Side-chain choices for a nanobody against a bacterial CRM domain-containing protein

Target, a bacterial CRM domain-containing protein: MMINSKQRAYLRALANPYEPIIQVGKGSLTPAVKASVSEALEARELIKIRVLKNNDQDVKELASALAASVSADLVQTMGRNFILYRPNSEKPVIELPK

Starting nanobody, numbered sequentially along the chain: QVQLVESGGALVQPGGSLRLSCAASGFTFGIDTARWYRQAPGKEREWVAAITAIGGLTTYEDSVKGRFTISRDDARNTVYLQMNSLKPEDTAVYYCAAEEFIRVDDGGILKPKKHWGQGTQVTVSS

A model of the two together, with the target as the first chain:
Amino acid sequence: MMINSKQRAYLRALANPYEPIIQVGKGSLTPAVKASVSEALEARELIKIRVLKNNDQDVKELASALAASVSADLVQTMGRNFILYRPNSEKPVIELPK
Amino acid sequence: QVQLVESGGALVQPGGSLRLSCAASGFTFGIDTARWYRQAPGKEREWVAAITAIGGLTTYEDSVKGRFTISRDDARNTVYLQMNSLKPEDTAVYYCAAEEFIRVDDGGILKPKKHWGQGTQVTVSS
């Protein structure tokens, strides 16, 4: 599921006003965190995640690893926040530009 | 106590219009993604339309594109389905389903919870 640069820009703009709904602290890639991210993606398709200051991992590396583990696209990293995209498995709501 | 209540279903002639409402109460963070479904007699429930929380993006099942419009009013915690150019095959019980994100601990994780309404009957018949 690779998004192109036009689609990435579209998703970035759409996600700009989003608030983080998942915050990731120490021990970041637990099965519980991955499950919560996957459920949120299935519900909303596009989510913002915050890496808490007590987590010393590189944000881009963490974001890439988490995206891969839940089969999502990493849309953007912005400081300690990042945006993931995964279309709903049955009926996607966000329609990407071509 | 969380509730979704549909209203607006009626008997209408072919070519007519109806507006369905789905009012949410008890949602802590308001309505997230919302969807309309319908179930005709003897058939499985099918998806009709969806609207995102932020951005107000909409998508539709092919047979209703151009005729139905989903919308939302977040101040009233209500989702709407405007149905125009109604056909007999649109006859069904219409259900709304809405997500909310709820806090499951103090650790900053919100989880989605899906709620369903009880349905409102739409009948398109001469």
């Amino acid at each position: 599921m690779m998004i192109n640069s036009k689609q990435r820009a579209y998703l970035r703009a759409l996600a700009n006003p989003y608030e983080p709904i998942i915050q990731v602290g120490k021990g970041s890639l637990t099965p519980a965190v991955k499950a919560s991210v996957s459920e949120a993606l299935e519900a909303r398709e596009l989510i913002k995640i915050r890496v808490l200051k007590n987590n010393d991992q590189d944000v881009k590396e963490l974001a890439s690893a988490l995206a891969a583990s839940v089969s999502a696209d990493l849309v953007q990293t912005m400081g300690r926040n990042f945006i993931l995209y995964r279309p709903n498995s049955e009926k996607p709501v966000i329609e990407l530009p071509k | 106590q969380v509730q979704l209540v549909e209203s607006g279903g009626a008997l209408v002639q072919p070519g007519g219009s109806l507006r369905l409402s789905c009012a949410a109460s008890g949602f802590t963070f308001g309505i997230d993604t919302a969807r309309w479904y319908r179930q005709a007699p003897g058939k499985e429930r099918e998806w009709v339309a969806a609207i995102t929380a932020i951005g107000g993006l909409t998508t539709y099942e092919d047979s209703v594109k151009g005729r139905f419009t989903i919308s939302r009013d977040d101040a009233r915690n209500t989702v709407y389905l405007q149905m125009n150019s109604l056909k007999p095959e649109d006859t069904a019980v219409y259900y709304c389903a809405a997500e909310e994100f709820i806090r499951v601990d103090d650790g900053g994780i919100l989880k989605p919870k899906k709620h369903w309404g009880q349905g409102t009957q739409v009948t398109v018949s001469s």

All structures and binding effects here are computed rather than measured, so they may be mistaken.

1. Problem: What's the verdict on P112→R? Solution: Unfavourable, with weaker predicted binding. In the binder's CDR3, P112 rests against target helix residues E39, A40 and A43. The mutant cannot be placed reliably; a compact ring probably fits here better than a long cation, despite the nearby acid.

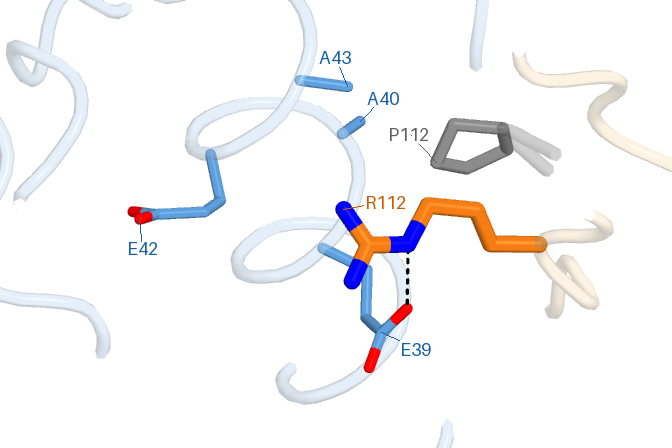
P112→R beside target E39, A40, E42 and A43, with the old side chain gray, the new one orange and target residues blue. Only one of the repeated predictions is pictured each time, with dashes for its possible hydrogen bonds; the discussion ignores those that don't recur across predictions.

2. Problem: Should K111→Y be considered a gain-of-binding mutant? Solution: No, it is predicted to lose a great deal. K111 in CDR3 only grazes target S36 and E39, and the mutant has no dependable pose. Such light contacts do not explain the loss.

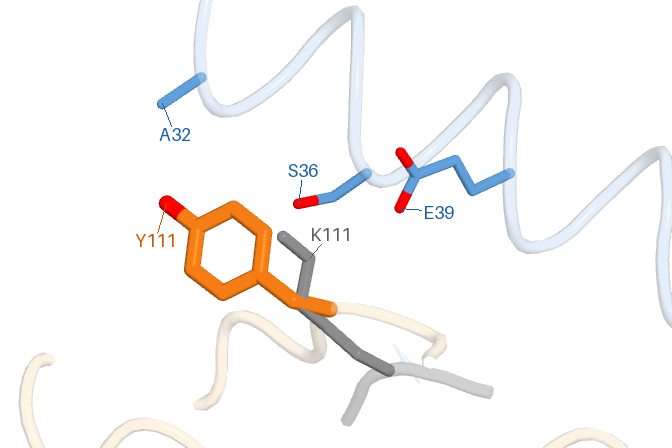
K111→Y with target A32, S36 and E39.

3. Problem: Does F101→S sacrifice binding strength? Solution: Yes, predicted strength falls sharply. F101 in CDR3 lies against target I21, A40 and R44. With serine the docking becomes uncertain, plausibly because a small polar group cannot cover the same surface.

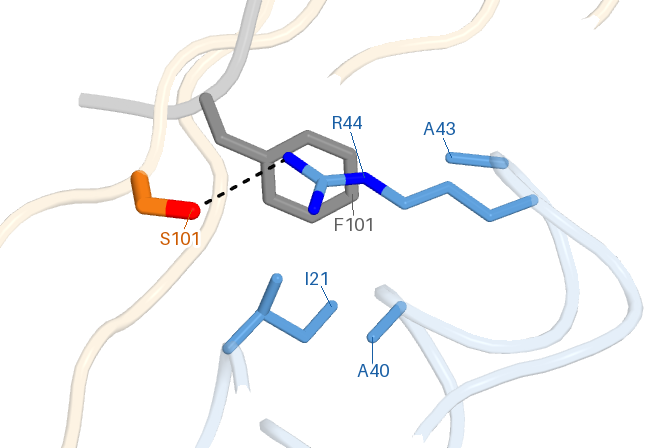
F101→S with target I21, A40, A43 and R44.

4. Problem: Is F101→Y bad news for binding? Solution: Yes, very bad news in the prediction. Tyrosine retains the ring that meets target I21, A40 and R44, yet no convincing complex emerges. Together with serine, this suggests a site that needs nonpolar bulk and cannot accommodate an added hydroxyl.

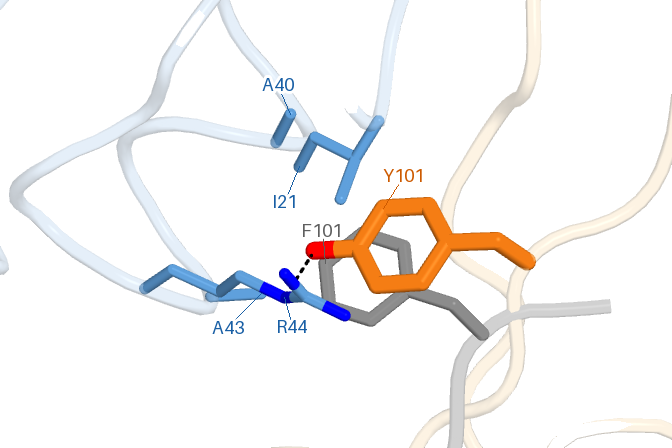
F101→Y with target I21, A40, A43 and R44.

5. Problem: Is T33→I an upgrade over the working design? Solution: No, it is a predicted sideways move, and T33 stays. This CDR1 position trades a hydrogen bond to the backbone of target A43 for packing against target V93. The nonpolar contact may offset the lost bond.

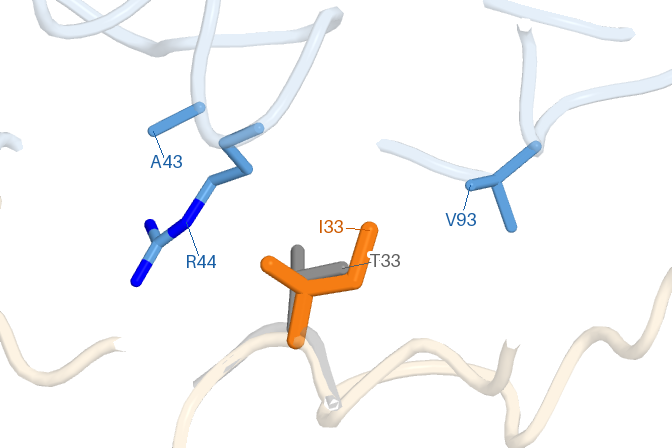
T33→I with target A43, R44 and V93.

6. Problem: Does T59→Y bring stronger binding? Solution: No, modelled binding weakens greatly. T59 in CDR2 sits against target loop residues V93 and E95, while the mutant finds no clear placement. The aromatic ring may be too large for this close approach.

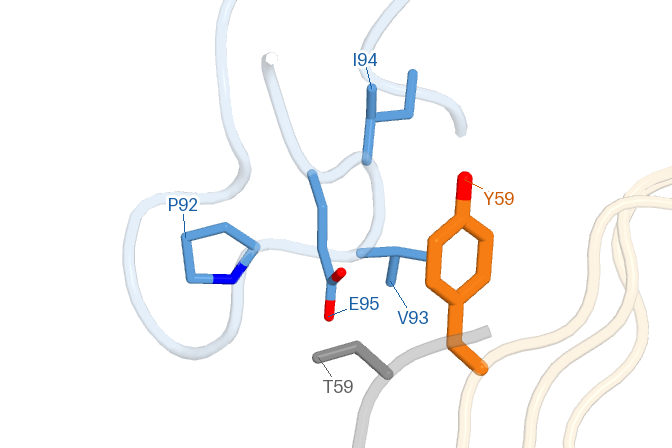
T59→Y with target P92, V93, I94 and E95.

7. Problem: What's the verdict on R35→E? Solution: Very unfavourable, with much weaker predicted binding. R35 in CDR1 lightly touches target E42, A43, N88, K91 and V93. The mutant's position is unresolved, but reversing the charge near target E42 could introduce repulsion.

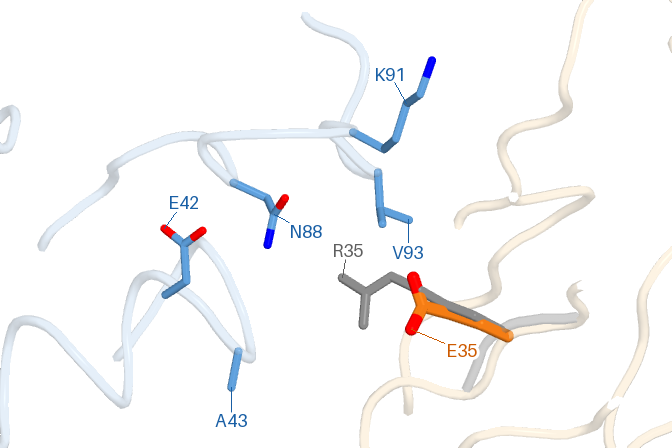
R35→E, laid onto the earlier design's pose, with target E42, A43, N88, K91 and V93.

8. Problem: Should T33→S count as a gain of binding? Solution: No, a large loss is predicted. Serine keeps a hydroxyl, yet the CDR1 hydrogen bond to target A43 gives way to an uncertain pose. Since isoleucine is tolerated, the branched shape it shares with threonine probably matters more than the hydroxyl.

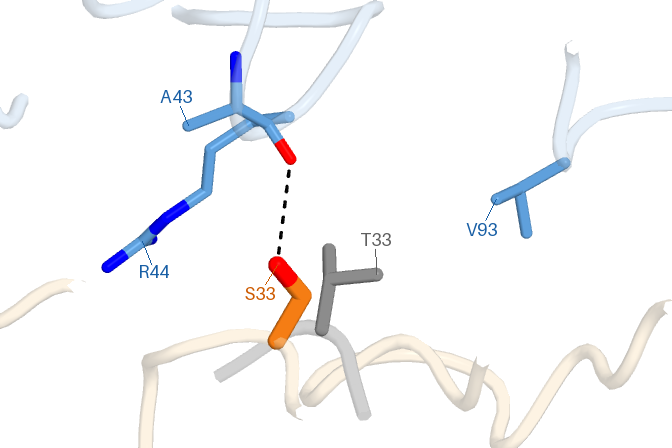
T33→S with target A43, R44 and V93.

9. Problem: Does E99→Y sacrifice binding strength? Solution: No, predicted strength improves, and Y99 joins the working design. Both side chains at this CDR3 position lean on target A43, so the contacts alone do not explain the gain. Tyrosine may cover the helix better while removing a negative charge near target E42.

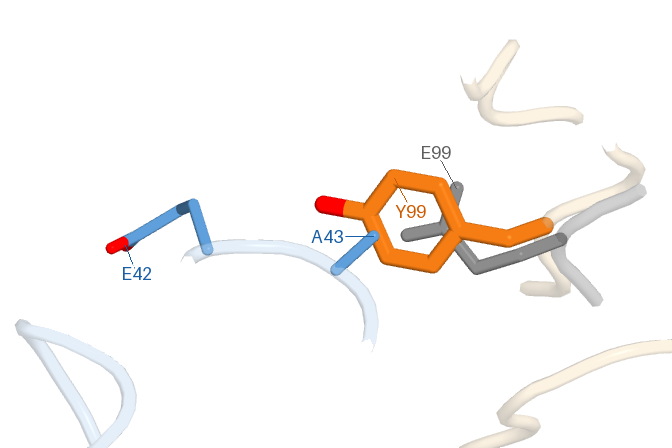
E99→Y with target E42 and A43.

10. Problem: Is G55→Q bad news for binding? Solution: No, the prediction is neither good nor bad, and G55 stays. This CDR2 glycine has no lasting target contact, whereas glutamine meets target L14 and hydrogen-bonds to its backbone. The cost of ordering a flexible side chain may cancel that benefit.

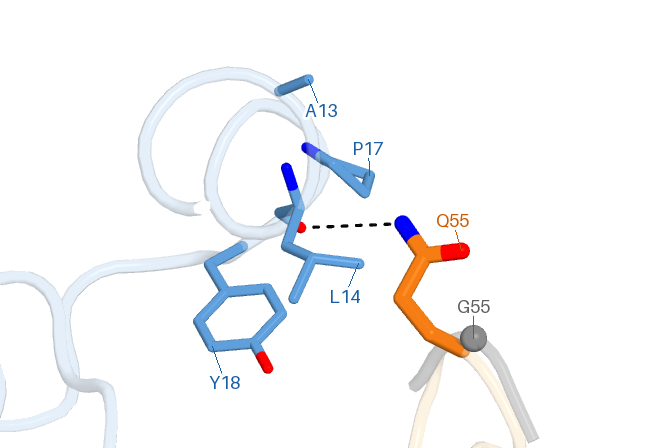
G55→Q with target A13, L14, P17 and Y18.

11. Problem: Is L110→Q an upgrade over the working design? Solution: No, it is a predicted downgrade. Both CDR3 residues pack against target I21 and share a backbone-to-backbone hydrogen bond with it; binder K111 even gains contact with target S36. Polar glutamine is presumably a poorer partner for the target's nonpolar isoleucine.

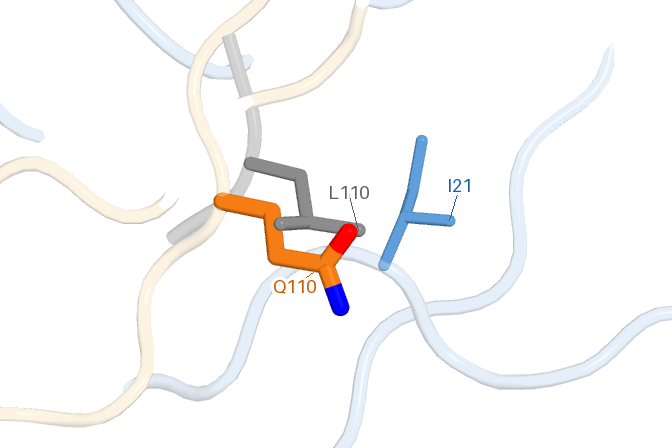
L110→Q with target I21.

12. Problem: Does L57→A bring stronger binding? Solution: No, computed binding weakens. L57 in CDR2 nestles against target L14, while alanine merely brushes target Y10 and V93. The methyl group seems too short to fill this hydrophobic patch.

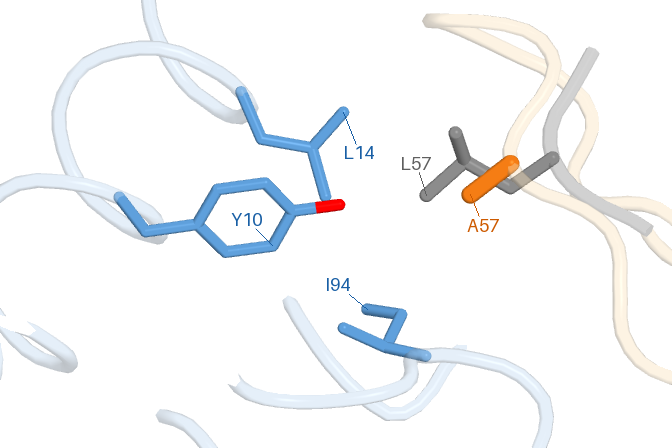
L57→A with target Y10, L14 and I94.

13. Problem: What's the verdict on G107→H? Solution: Neutral, with predicted binding about the same, so G107 stays. Either residue only skims target Q23, suggesting that this CDR3 position lies at the edge of the interface.

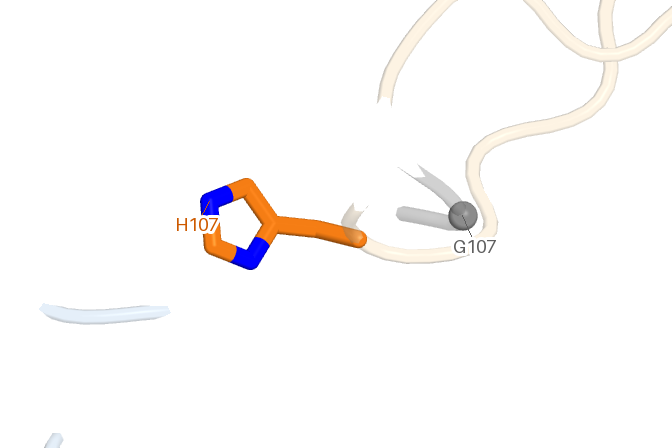
G107→H, with no target residue close enough to be drawn.

14. Problem: Should D32→K be considered a gain-of-binding mutant? Solution: No, it is expected to bind far more weakly. D32 in CDR1 lies against target R44 and forms a salt bridge with it. The mutant has no trustworthy placement, probably because lysine turns attraction into repulsion.

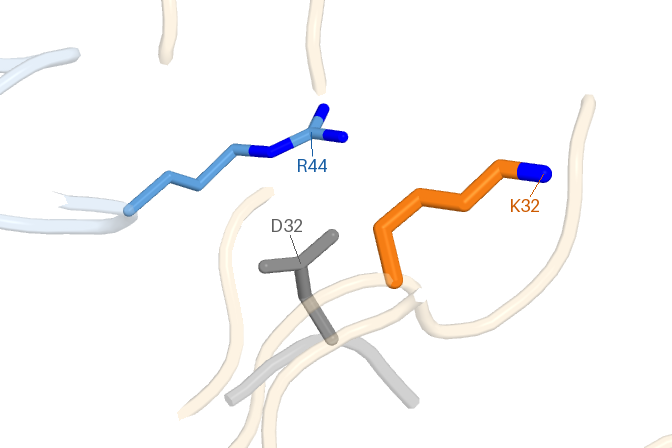
D32→K with target R44.

15. Problem: Does I109→N sacrifice binding strength? Solution: No, modelled strength improves, and N109 joins Y99 in the working design. In CDR3, isoleucine contacts target I22 and S36; asparagine instead settles against target Q23 and hydrogen-bonds to its backbone. A short amide appears well suited to the polar backbone of this strand.

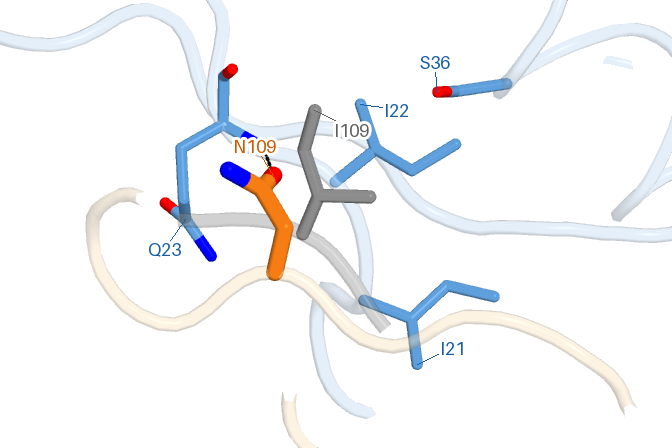
I109→N with target I21, I22, Q23 and S36.

16. Problem: Is A50→W bad news for binding? Solution: Yes, predicted binding weakens. A50 in CDR2 touches target V93, and tryptophan extends that contact to target N88 and K91. Binder D32 gains packing against target R44, but binder R35 loses its hydrogen bond to the backbone of target K91. The bulky ring may disrupt more than it adds.

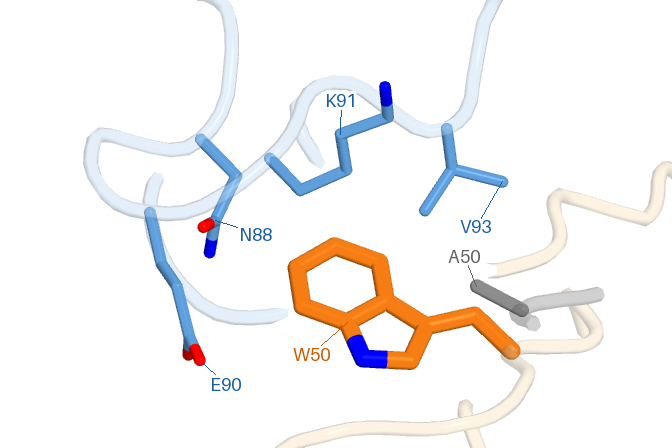
A50→W with target N88, E90, K91 and V93.

17. Problem: Is G108→L an upgrade over the working design? Solution: No, it is a computed downgrade. G108 in CDR3 now makes only glancing contact with target I21 and Q23. Leucine forms a backbone hydrogen bond to target Q23, but binder N109 stops packing there. Added bulk perhaps shifts the loop at its neighbour's expense.

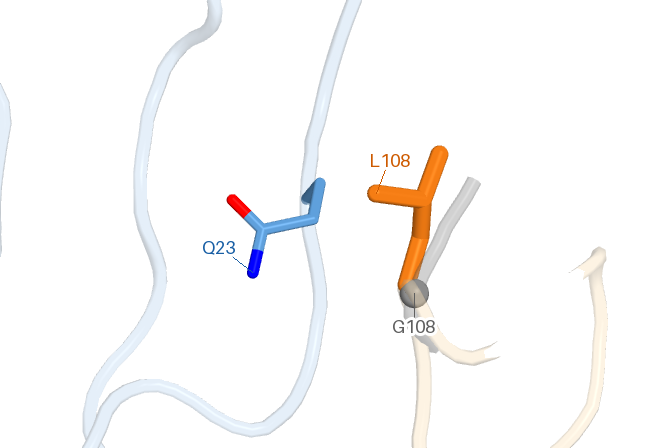
G108→L with target Q23.

The best design overall carries E99→Y/I109→N and is predicted to bind far better than the starting nanobody, with a confidently modelled interface.

Final sequence: QVQLVESGGALVQPGGSLRLSCAASGFTFGIDTARWYRQAPGKEREWVAAITAIGGLTTYEDSVKGRFTISRDDARNTVYLQMNSLKPEDTAVYYCAAYEFIRVDDGGNLKPKKHWGQGTQVTVSS

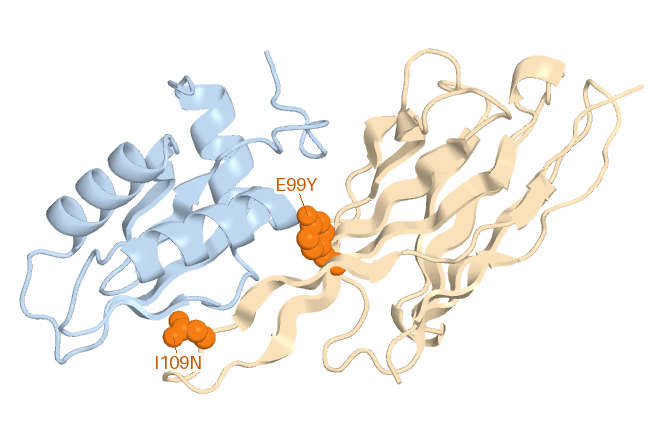
The whole final complex, with the target pale blue, the binder pale orange and the E99→Y/I109→N side chains as orange spheres.

Along the target's I21–Q23 stretch, the predictions favour a hydrogen-bonding asparagine at binder position 109, flanked by G108 and nonpolar L110. Against the target's E39–R44 helix, they favour aromatic Y99, phenylalanine at 101, compact P112, branched threonine or isoleucine at 33, and acidic D32 opposite target R44.

At the target's N88–E95 loop, they favour small side chains at binder positions 50 and 59, plus R35, which in the final model hydrogen-bonds to target N88 and the K91 backbone. Binder L57 supplies hydrophobic reach to target L14 and I94. Binder Y37, W47, T52 and I54 also make contact, but remain untested.

The predictions argue against reversing the binder's charge at 32 or 35, adding bulk at 50, 59, 108 or 112, trimming 33 or 57, adding polarity at 101 or 110, and placing tyrosine at 111. Extra contacts alone do not ensure stronger predicted binding.